Student: The target is a fimbrial protein from Pantoea: MNLLEFVSKAGVFCILLSSASAMAFESQITVNAEIDPDYGMLTAQGTPLPQSIDMTYIPSVGLKTWEQDVTFYTNINNTNMVLSLKDDAVITDPSSLNSINLNVSVNGQTITKSGTTFNWAKVFPKGIGRGATLPMTISQDTSKSPVSNIKSAGKYSGTVTLVITKGTSPSTPT

The starting binder is a nanobody, numbered sequentially along its chain: DVQLQASGGGSVQAGGSLRLSCVASQNISDFVAMGWYRQVPGSQRERVALINPSSTSYAGSVEGRFTISRDNAKNSIYLQMNNLKPEDSAVYYCRAYFYDSYWGQGTQVTVSS

Co-folded model of the target and the binder:
Amino acid sequence: MNLLEFVSKAGVFCILLSSASAMAFESQITVNAEIDPDYGMLTAQGTPLPQSIDMTYIPSVGLKTWEQDVTFYTNINNTNMVLSLKDDAVITDPSSLNSINLNVSVNGQTITKSGTTFNWAKVFPKGIGRGATLPMTISQDTSKSPVSNIKSAGKYSGTVTLVITKGTSPSTPT
Amino acid sequence: DVQLQASGGGSVQAGGSLRLSCVASQNISDFVAMGWYRQVPGSQRERVALINPSSTSYAGSVEGRFTISRDNAKNSIYLQMNNLKPEDSAVYYCRAYFYDSYWGQGTQVTVSS
């Protein structure tokens, strides 16, 4: 009850018995990228993506979504870009074995192990080189890990590895 | 350059509703996406909602209360904000994603308790 005594001052004030109160929640997500040599990915500011992020827990809301605008680069013409995850995006507290599933999204499209195709003309409207700016997010997957299921304090960690590969060519004008 | 004109801000009591509008100077179907952001003094802008031709997405704090929509004929996006809370008070900005990204001017939303 030492941790709870700190917080339960308000609980003791309102109710004589101690109730469960604020719990320490920490997260550390390692962000990796495995990028085909013909592609590049930078933040919209022109810097590498951060290697480590955290997602703050907000009571009754869940994990605060991490956001980053990104710009993709290509050295190949008329070729769709495929984004995928190397592994499921999951963070785990090894002491409790609790896990929280994450959702990785680029331009509002969910990225999974099966891959998501991004259309050449939309992402690279000016051809080879710098592409359009796209919003990227990492969020709690509330369908697999509902907010109500985040019940314990802990130190959650995991790795998100984004994979960028060549897709098919869009149909040529026919 | 893309020009974005945001409007519809104002003052409202908690539990009330507001609808924001953002008109673009070009056909919004050319954009990769559009969105709404908000900023309170001393904080970074945070994304509230995003829309593209195939999907919408929301910050967790507004999901179920806010709805982003698009009207291609009017070159506009909207943010319908229902059940407003004092913590929703901010300057709201619209944004368009294309080759570069572009911001509109802010419109103030104030929710009194």

Tutor: Every structure and outcome here is a prediction, and none is a measurement.

Student: The starting binder has no reliable docking position, so its contacts are unknown. Would the V32A, R95S, Y99R variant bind more weakly or more strongly?

Tutor: More weakly, by prediction. It has no reliable position either, so contacts cannot explain the effect of these CDR1 and CDR3 mutations.

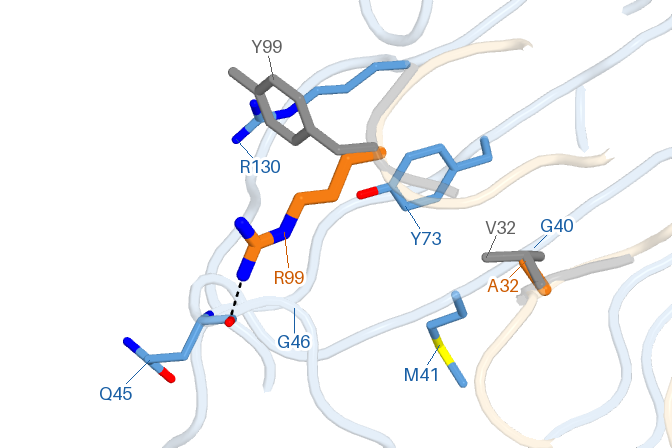
Y99R and V32A are shown with target Tyr73 and Arg130, with old side chains gray, new ones orange and target residues blue. In every panel, a dashed line is a polar contact in that particular model; some don't hold up in repeat predictions, and the text doesn't count them.

Student: Are S29Y and F31Y in CDR1, with L50I in CDR2, expected to increase affinity?

Tutor: No, a decrease is expected. Docking remains too uncertain to suggest why, and the starting design stays the parent.

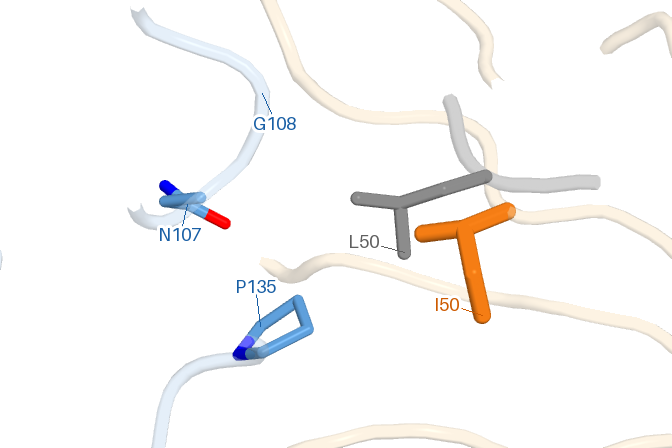
L50I is shown with target Asn107, Gly108 and Pro135.

Student: How does F31W, with N52Q and S54E in CDR2, compare with that parent?

Tutor: It probably outperforms it by far and becomes the new parent. A definite binding mode appears. Binder Trp31 rests against target Lys122, Val123 and Leu134, and its backbone hydrogen-bonds to target Asn107. Binder Gln52 lies against target Asn107 and Gly108, while Glu54 grazes that glycine. The larger indole may anchor CDR1 on nonpolar surface, though no single mutation can take the credit.

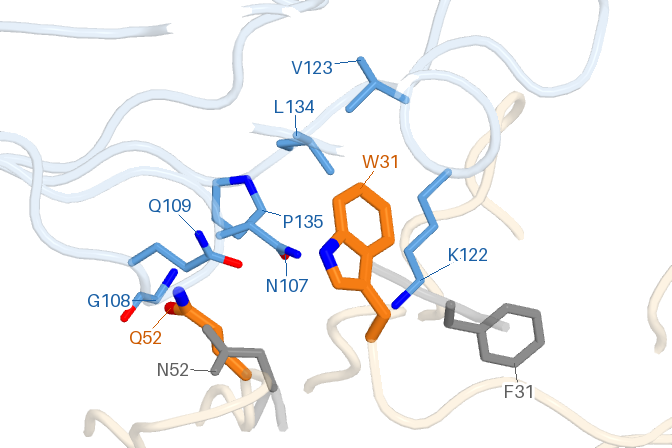
F31W and N52Q are shown with target Asn107, Gly108, Lys122, Val123 and Leu134.

Student: In CDR3, Tyr99 covers target Lys126, Arg130 and Gly131, its backbone hydrogen-bonding to the arginine. Which word fits Y99Q binding, stronger or weaker?

Tutor: Weaker, as modelled. Glutamine keeps those contacts and adds a hydrogen bond to the arginine's backbone. Binder Phe98 gains a backbone bond with target Thr133, while binder Arg47 loses its salt bridge to target Asp69. Extra hydrogen bonds apparently cannot replace the ring's broad surface.

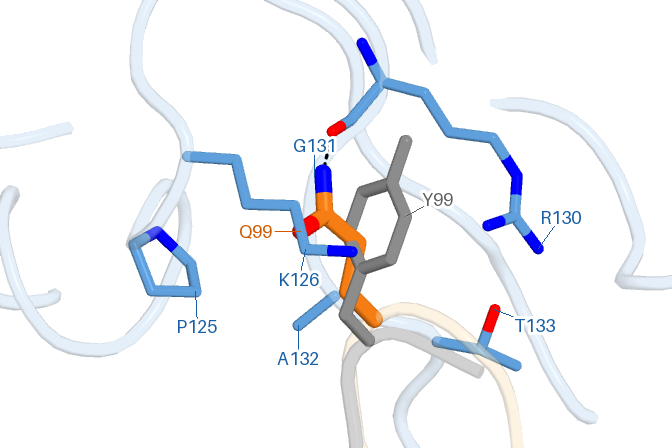
Y99Q is shown with target Lys126, Arg130 and Gly131.

Student: Binder Ser55 grazes target Gly108. Binder Tyr97 hydrogen-bonds to target Asp69 and lies against it, Leu134 and Pro135. Would S55G, Y97S and Y99S weaken or strengthen binding?

Tutor: They most likely weaken it greatly, and the model can no longer place the binder. Removing both CDR3 tyrosines plausibly strips away packing, though the glycine may contribute.

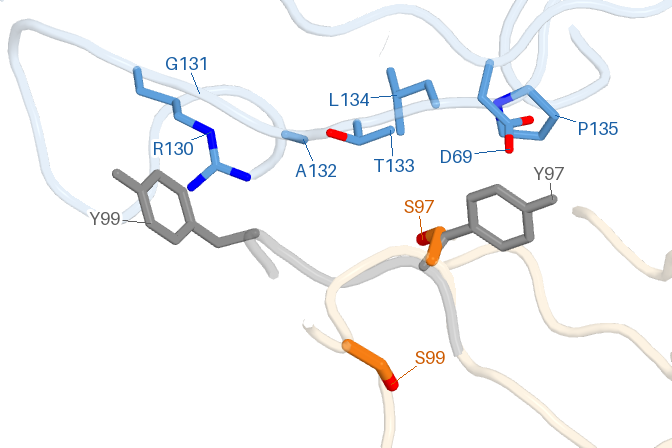
Y97S and Y99S are shown with target Asp69, Arg130, Leu134 and Pro135.

Student: Binder Ala33 and Leu50 contact target Pro135, and binder Phe98 brushes target Ala132 and Thr133. Should A33P, L50V and F98E increase affinity?

Tutor: No, a decrease is expected, and docking becomes uncertain. Proline might distort CDR1, but its effect is not isolated.

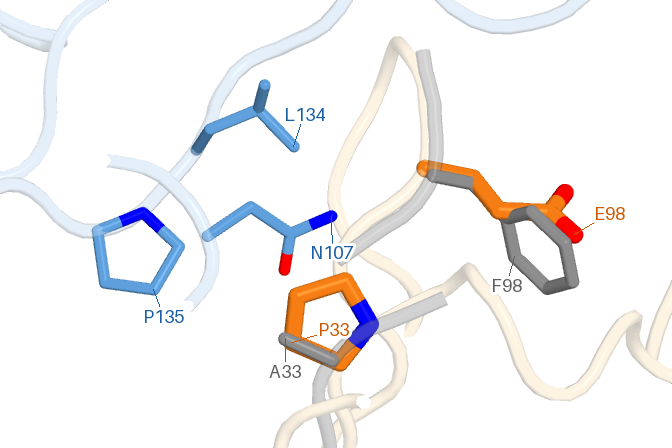
A33P and F98E are shown with target Asn107, Leu134 and Pro135.

Student: Evaluate Y97L, which replaces the tyrosine spanning target Asp69, Leu134 and Pro135.

Tutor: It probably underperforms the parent. Leucine keeps only the proline contact. Binder Phe98 gains contact with target Pro125, but binder Tyr99 loses its packing against target Arg130. Hydrophobicity alone seems insufficient without tyrosine's reach and hydroxyl.

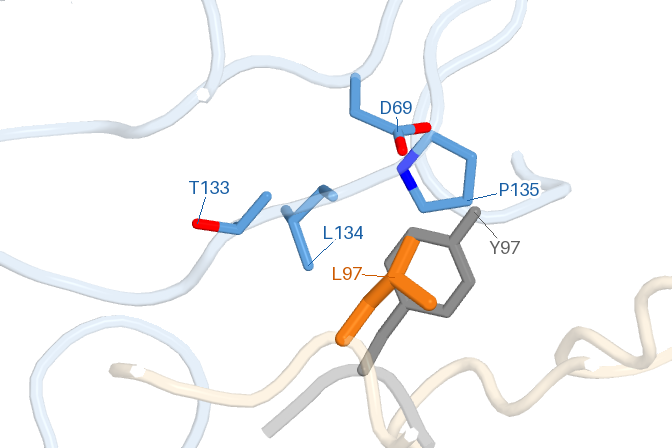
Y97L is shown with target Asp69, Leu134 and Pro135.

Student: W31F, S55G and F98N replace the tryptophan against target Lys122, Val123 and Leu134, plus two residues making only light contact. Stronger or weaker?

Tutor: Much weaker, by prediction, with no dependable placement. That fits a need for the larger ring at binder position 31, without proving it.

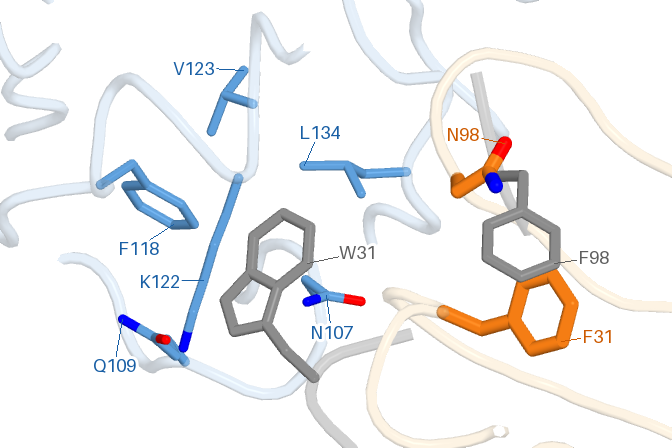
W31F and F98N are shown with target Lys122, Val123 and Leu134.

Student: Asp100 in CDR3 forms a salt bridge with target Arg130. Would D100T bind more weakly or more strongly?

Tutor: More weakly, the model suggests. Threonine makes no lasting contact, and binder Tyr99 stops packing against target Arg130 and Gly131. The negative charge may hold the arginine where the tyrosine can meet it.

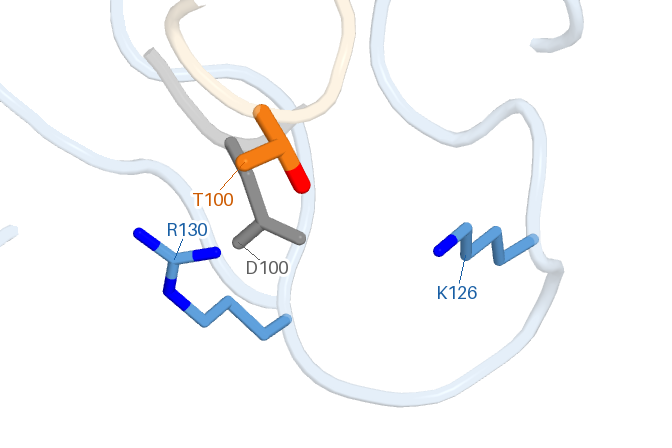
D100T is shown with target Lys126 and Arg130.

Student: S55T, Y97K and Y99S change the serine beside target Gly108 and the tyrosines on target Asp69 and Arg130. Is higher affinity expected?

Tutor: No, a large decrease is expected, and the binding mode becomes unclear. Lysine could in principle pair with the aspartate, but that apparently cannot offset losing both rings.

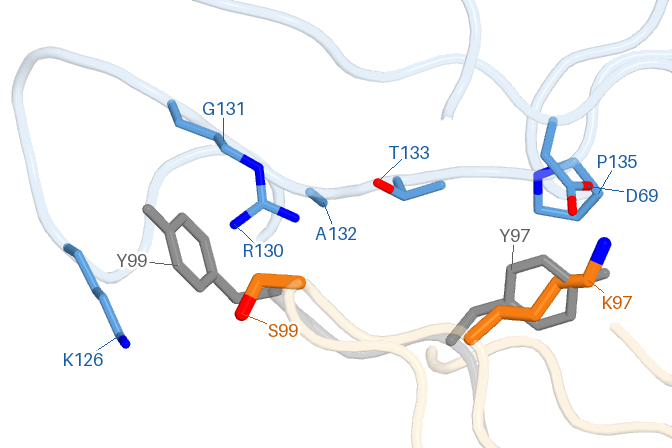
Y97K and Y99S are shown with target Asp69, Arg130 and Pro135.

Student: Binder Ala33 touches target Pro135, binder Ser55 skims target Gly108, and binder Ser57 has no consistent partner. How do A33S, S55Y and S57T fare?

Tutor: They probably outperform the parent by a wide margin, and all are carried forward. Binder Ser33 keeps the proline contact and hydrogen-bonds to target Asn107. Binder Tyr55 covers target Gly108 and hydrogen-bonds to target Ser105, while Thr57 in the same loop stays unengaged.

Binder Glu54 now reaches target Gln109 and the Thr110 backbone, and binder Tyr99 bonds to the backbone of target Arg130, although binder Arg47 loses its bridge to target Asp69. The wider polar network may explain the joint gain.

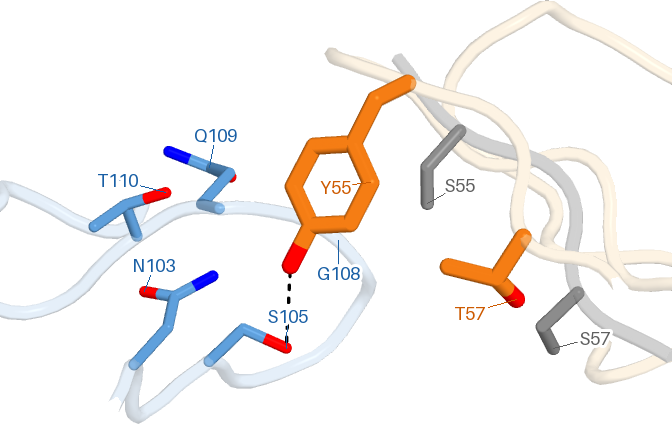
S55Y and S57T are shown with target Ser105, Gly108 and Gln109.

Student: Binder Gln52 sits against target Asn107 and Gly108. Is Q52W binding stronger or weaker?

Tutor: Far weaker, as computed, with no convincing placement. The rigid indole may be too bulky beside this target loop.

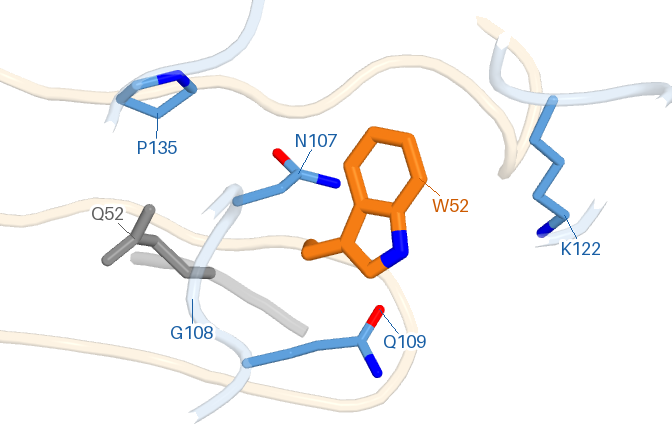
Q52W is shown with target Asn107 and Gly108.

Student: Binder Tyr99 now covers target Pro125, Lys126 and Arg130 through Ala132, hydrogen-bonding to that arginine and target Thr133. Would Y99T weaken or strengthen binding?

Tutor: It is predicted to weaken it sharply. Threonine retains only target Pro125, Lys126 and the backbone bond with Thr133. It seems too short to span the patch.

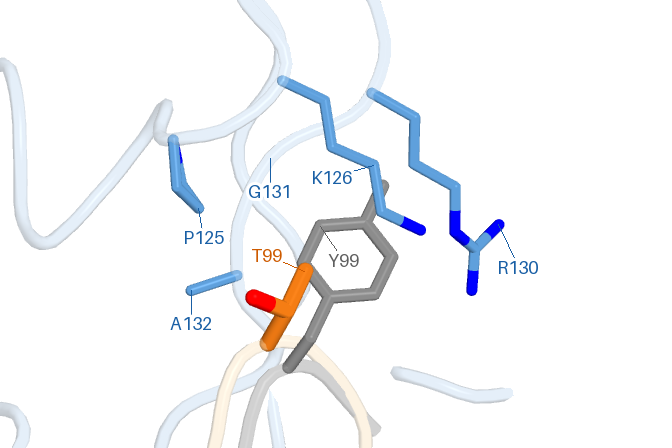
Y99T is shown with target Pro125, Lys126 and Arg130.

Student: Binder Leu50 no longer has a steady target contact. Should L50H increase affinity?

Tutor: No, a large decrease is expected, and docking turns unreliable. Direct contacts do not explain this, but leucine may support the neighbouring binder loops.

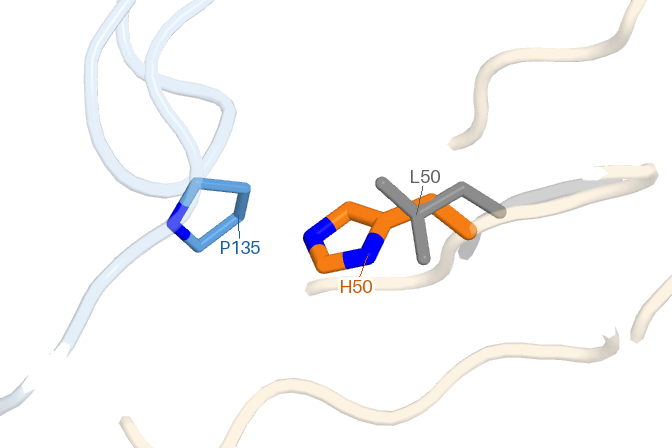
L50H is shown with target Pro135.

Student: Binder Glu54 meets target Gln109 and Thr110, binder Arg95 pairs with target Asp69, and binder Phe98 brushes target Ala132 and Thr133. Evaluate E54L, R95N and F98Y.

Tutor: The variant probably underperforms the parent by far and cannot be placed confidently. Losing the arginine's salt bridge is a plausible cause, though it is not tested alone.

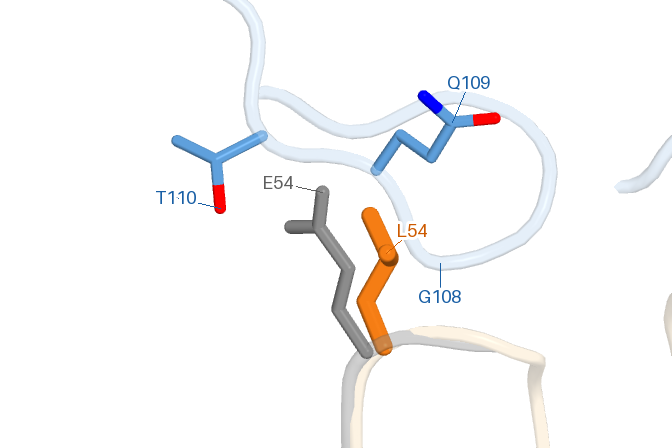
E54L is shown with target Gly108, Gln109 and Thr110.

Student: Ser101 in CDR3 has no persistent target partner. Is S101A binding stronger or weaker?

Tutor: Stronger, by prediction, so this becomes the parent. Alanine has no partner either, but Tyr37 in the binder's framework gains a hydrogen bond to target Glu67. The benefit looks indirect, perhaps through how CDR3 sits.

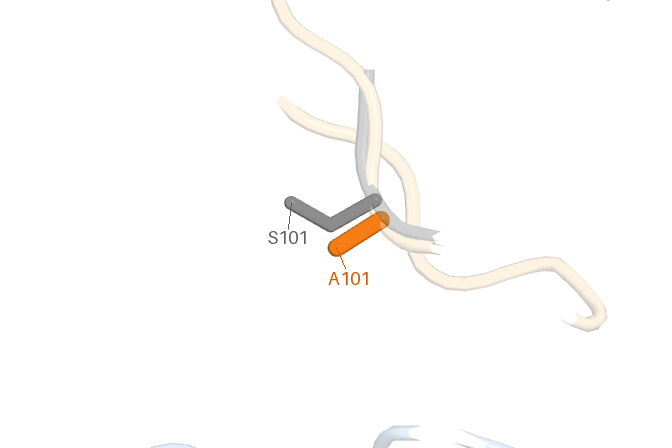
S101A is shown, with no target residue near enough to draw.

Student: Q52N shortens the glutamine against target Asn107 and Gly108. Would it bind more weakly or more strongly?

Tutor: Much more weakly, in the model. Asparagine hydrogen-bonds to the backbone of target Asn107, and the binder shifts. Its Arg47 and Tyr55 gain bonds to target Glu67 and Gln109, respectively. However, binder Trp31 and Tyr37 lose their bonds to target Asn107 and Glu67, and binder Ser33 leaves target Pro135. Since tryptophan also does poorly, glutamine's size seems to keep the interface aligned.

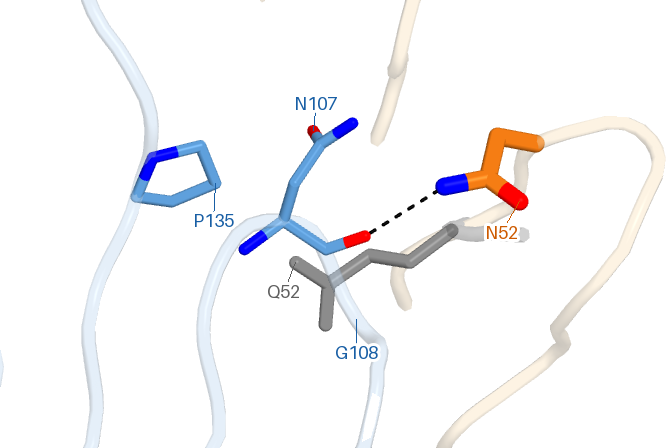
Q52N is shown with target Asn107, Gly108 and Pro135.

Student: Binder Ser33 contacts target Asn107 and Pro135, while binder Glu54 and Tyr55 engage target Ser105 and Gly108 through Thr110. Should S33T, E54Q and Y55N increase affinity?

Tutor: No, little change is expected, and the parent stays. Binder Thr33 preserves serine's contacts, Gln54 and Asn55 merely skim the target loop, and binder Tyr97 gains contact with target Thr133. The lost CDR2 bonds may be dispensable or compensated.

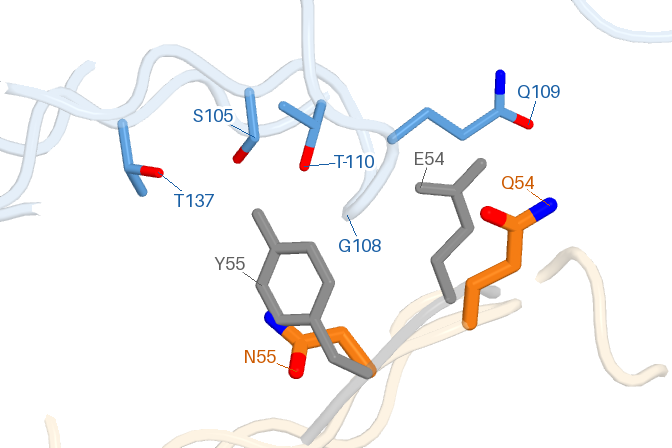
E54Q and Y55N are shown with target Ser105, Gly108, Gln109 and Thr110.

Student: Which design is best overall?

Tutor: The one carrying F31W, A33S, N52Q, S54E, S55Y, S57T and S101A, predicted to bind far better than the start: DVQLQASGGGSVQAGGSLRLSCVASQNISDWVSMGWYRQVPGSQRERVALIQPEYTTYAGSVEGRFTISRDNAKNSIYLQMNNLKPEDSAVYYCRAYFYDAYWGQGTQVTVSS

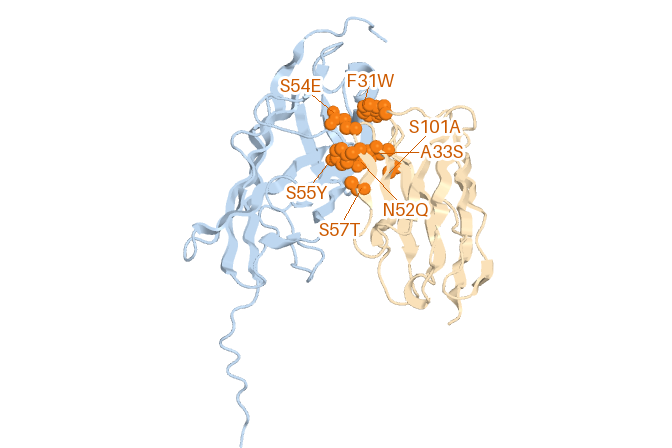
The final complex shows the target in pale blue and the binder in pale orange, with mutated side chains as orange spheres.

Student: What does this target want from a binder?

Tutor: The predictions favor large aromatics in CDR3: Tyr97 across target Asp69, Leu134 and Pro135, and Tyr99 around target Arg130. Binder Trp31 against target Lys122 and Leu134 probably helps too. They favor complementary charges, with binder Asp100 facing target Arg130 and, less certainly, binder Arg95 facing target Asp69. Framework Tyr37 and Arg47 add polar contacts to target Glu67.

Near target Asn107, they favor glutamine at binder position 52 and accept serine or threonine at 33, while 54 and 55 appear more tolerant. They also favor keeping binder Leu50 and Ala101 despite their lack of direct contact. The changes they disfavor are shrinking the CDR3 tyrosines, removing the charge at 100 and resizing residue 52.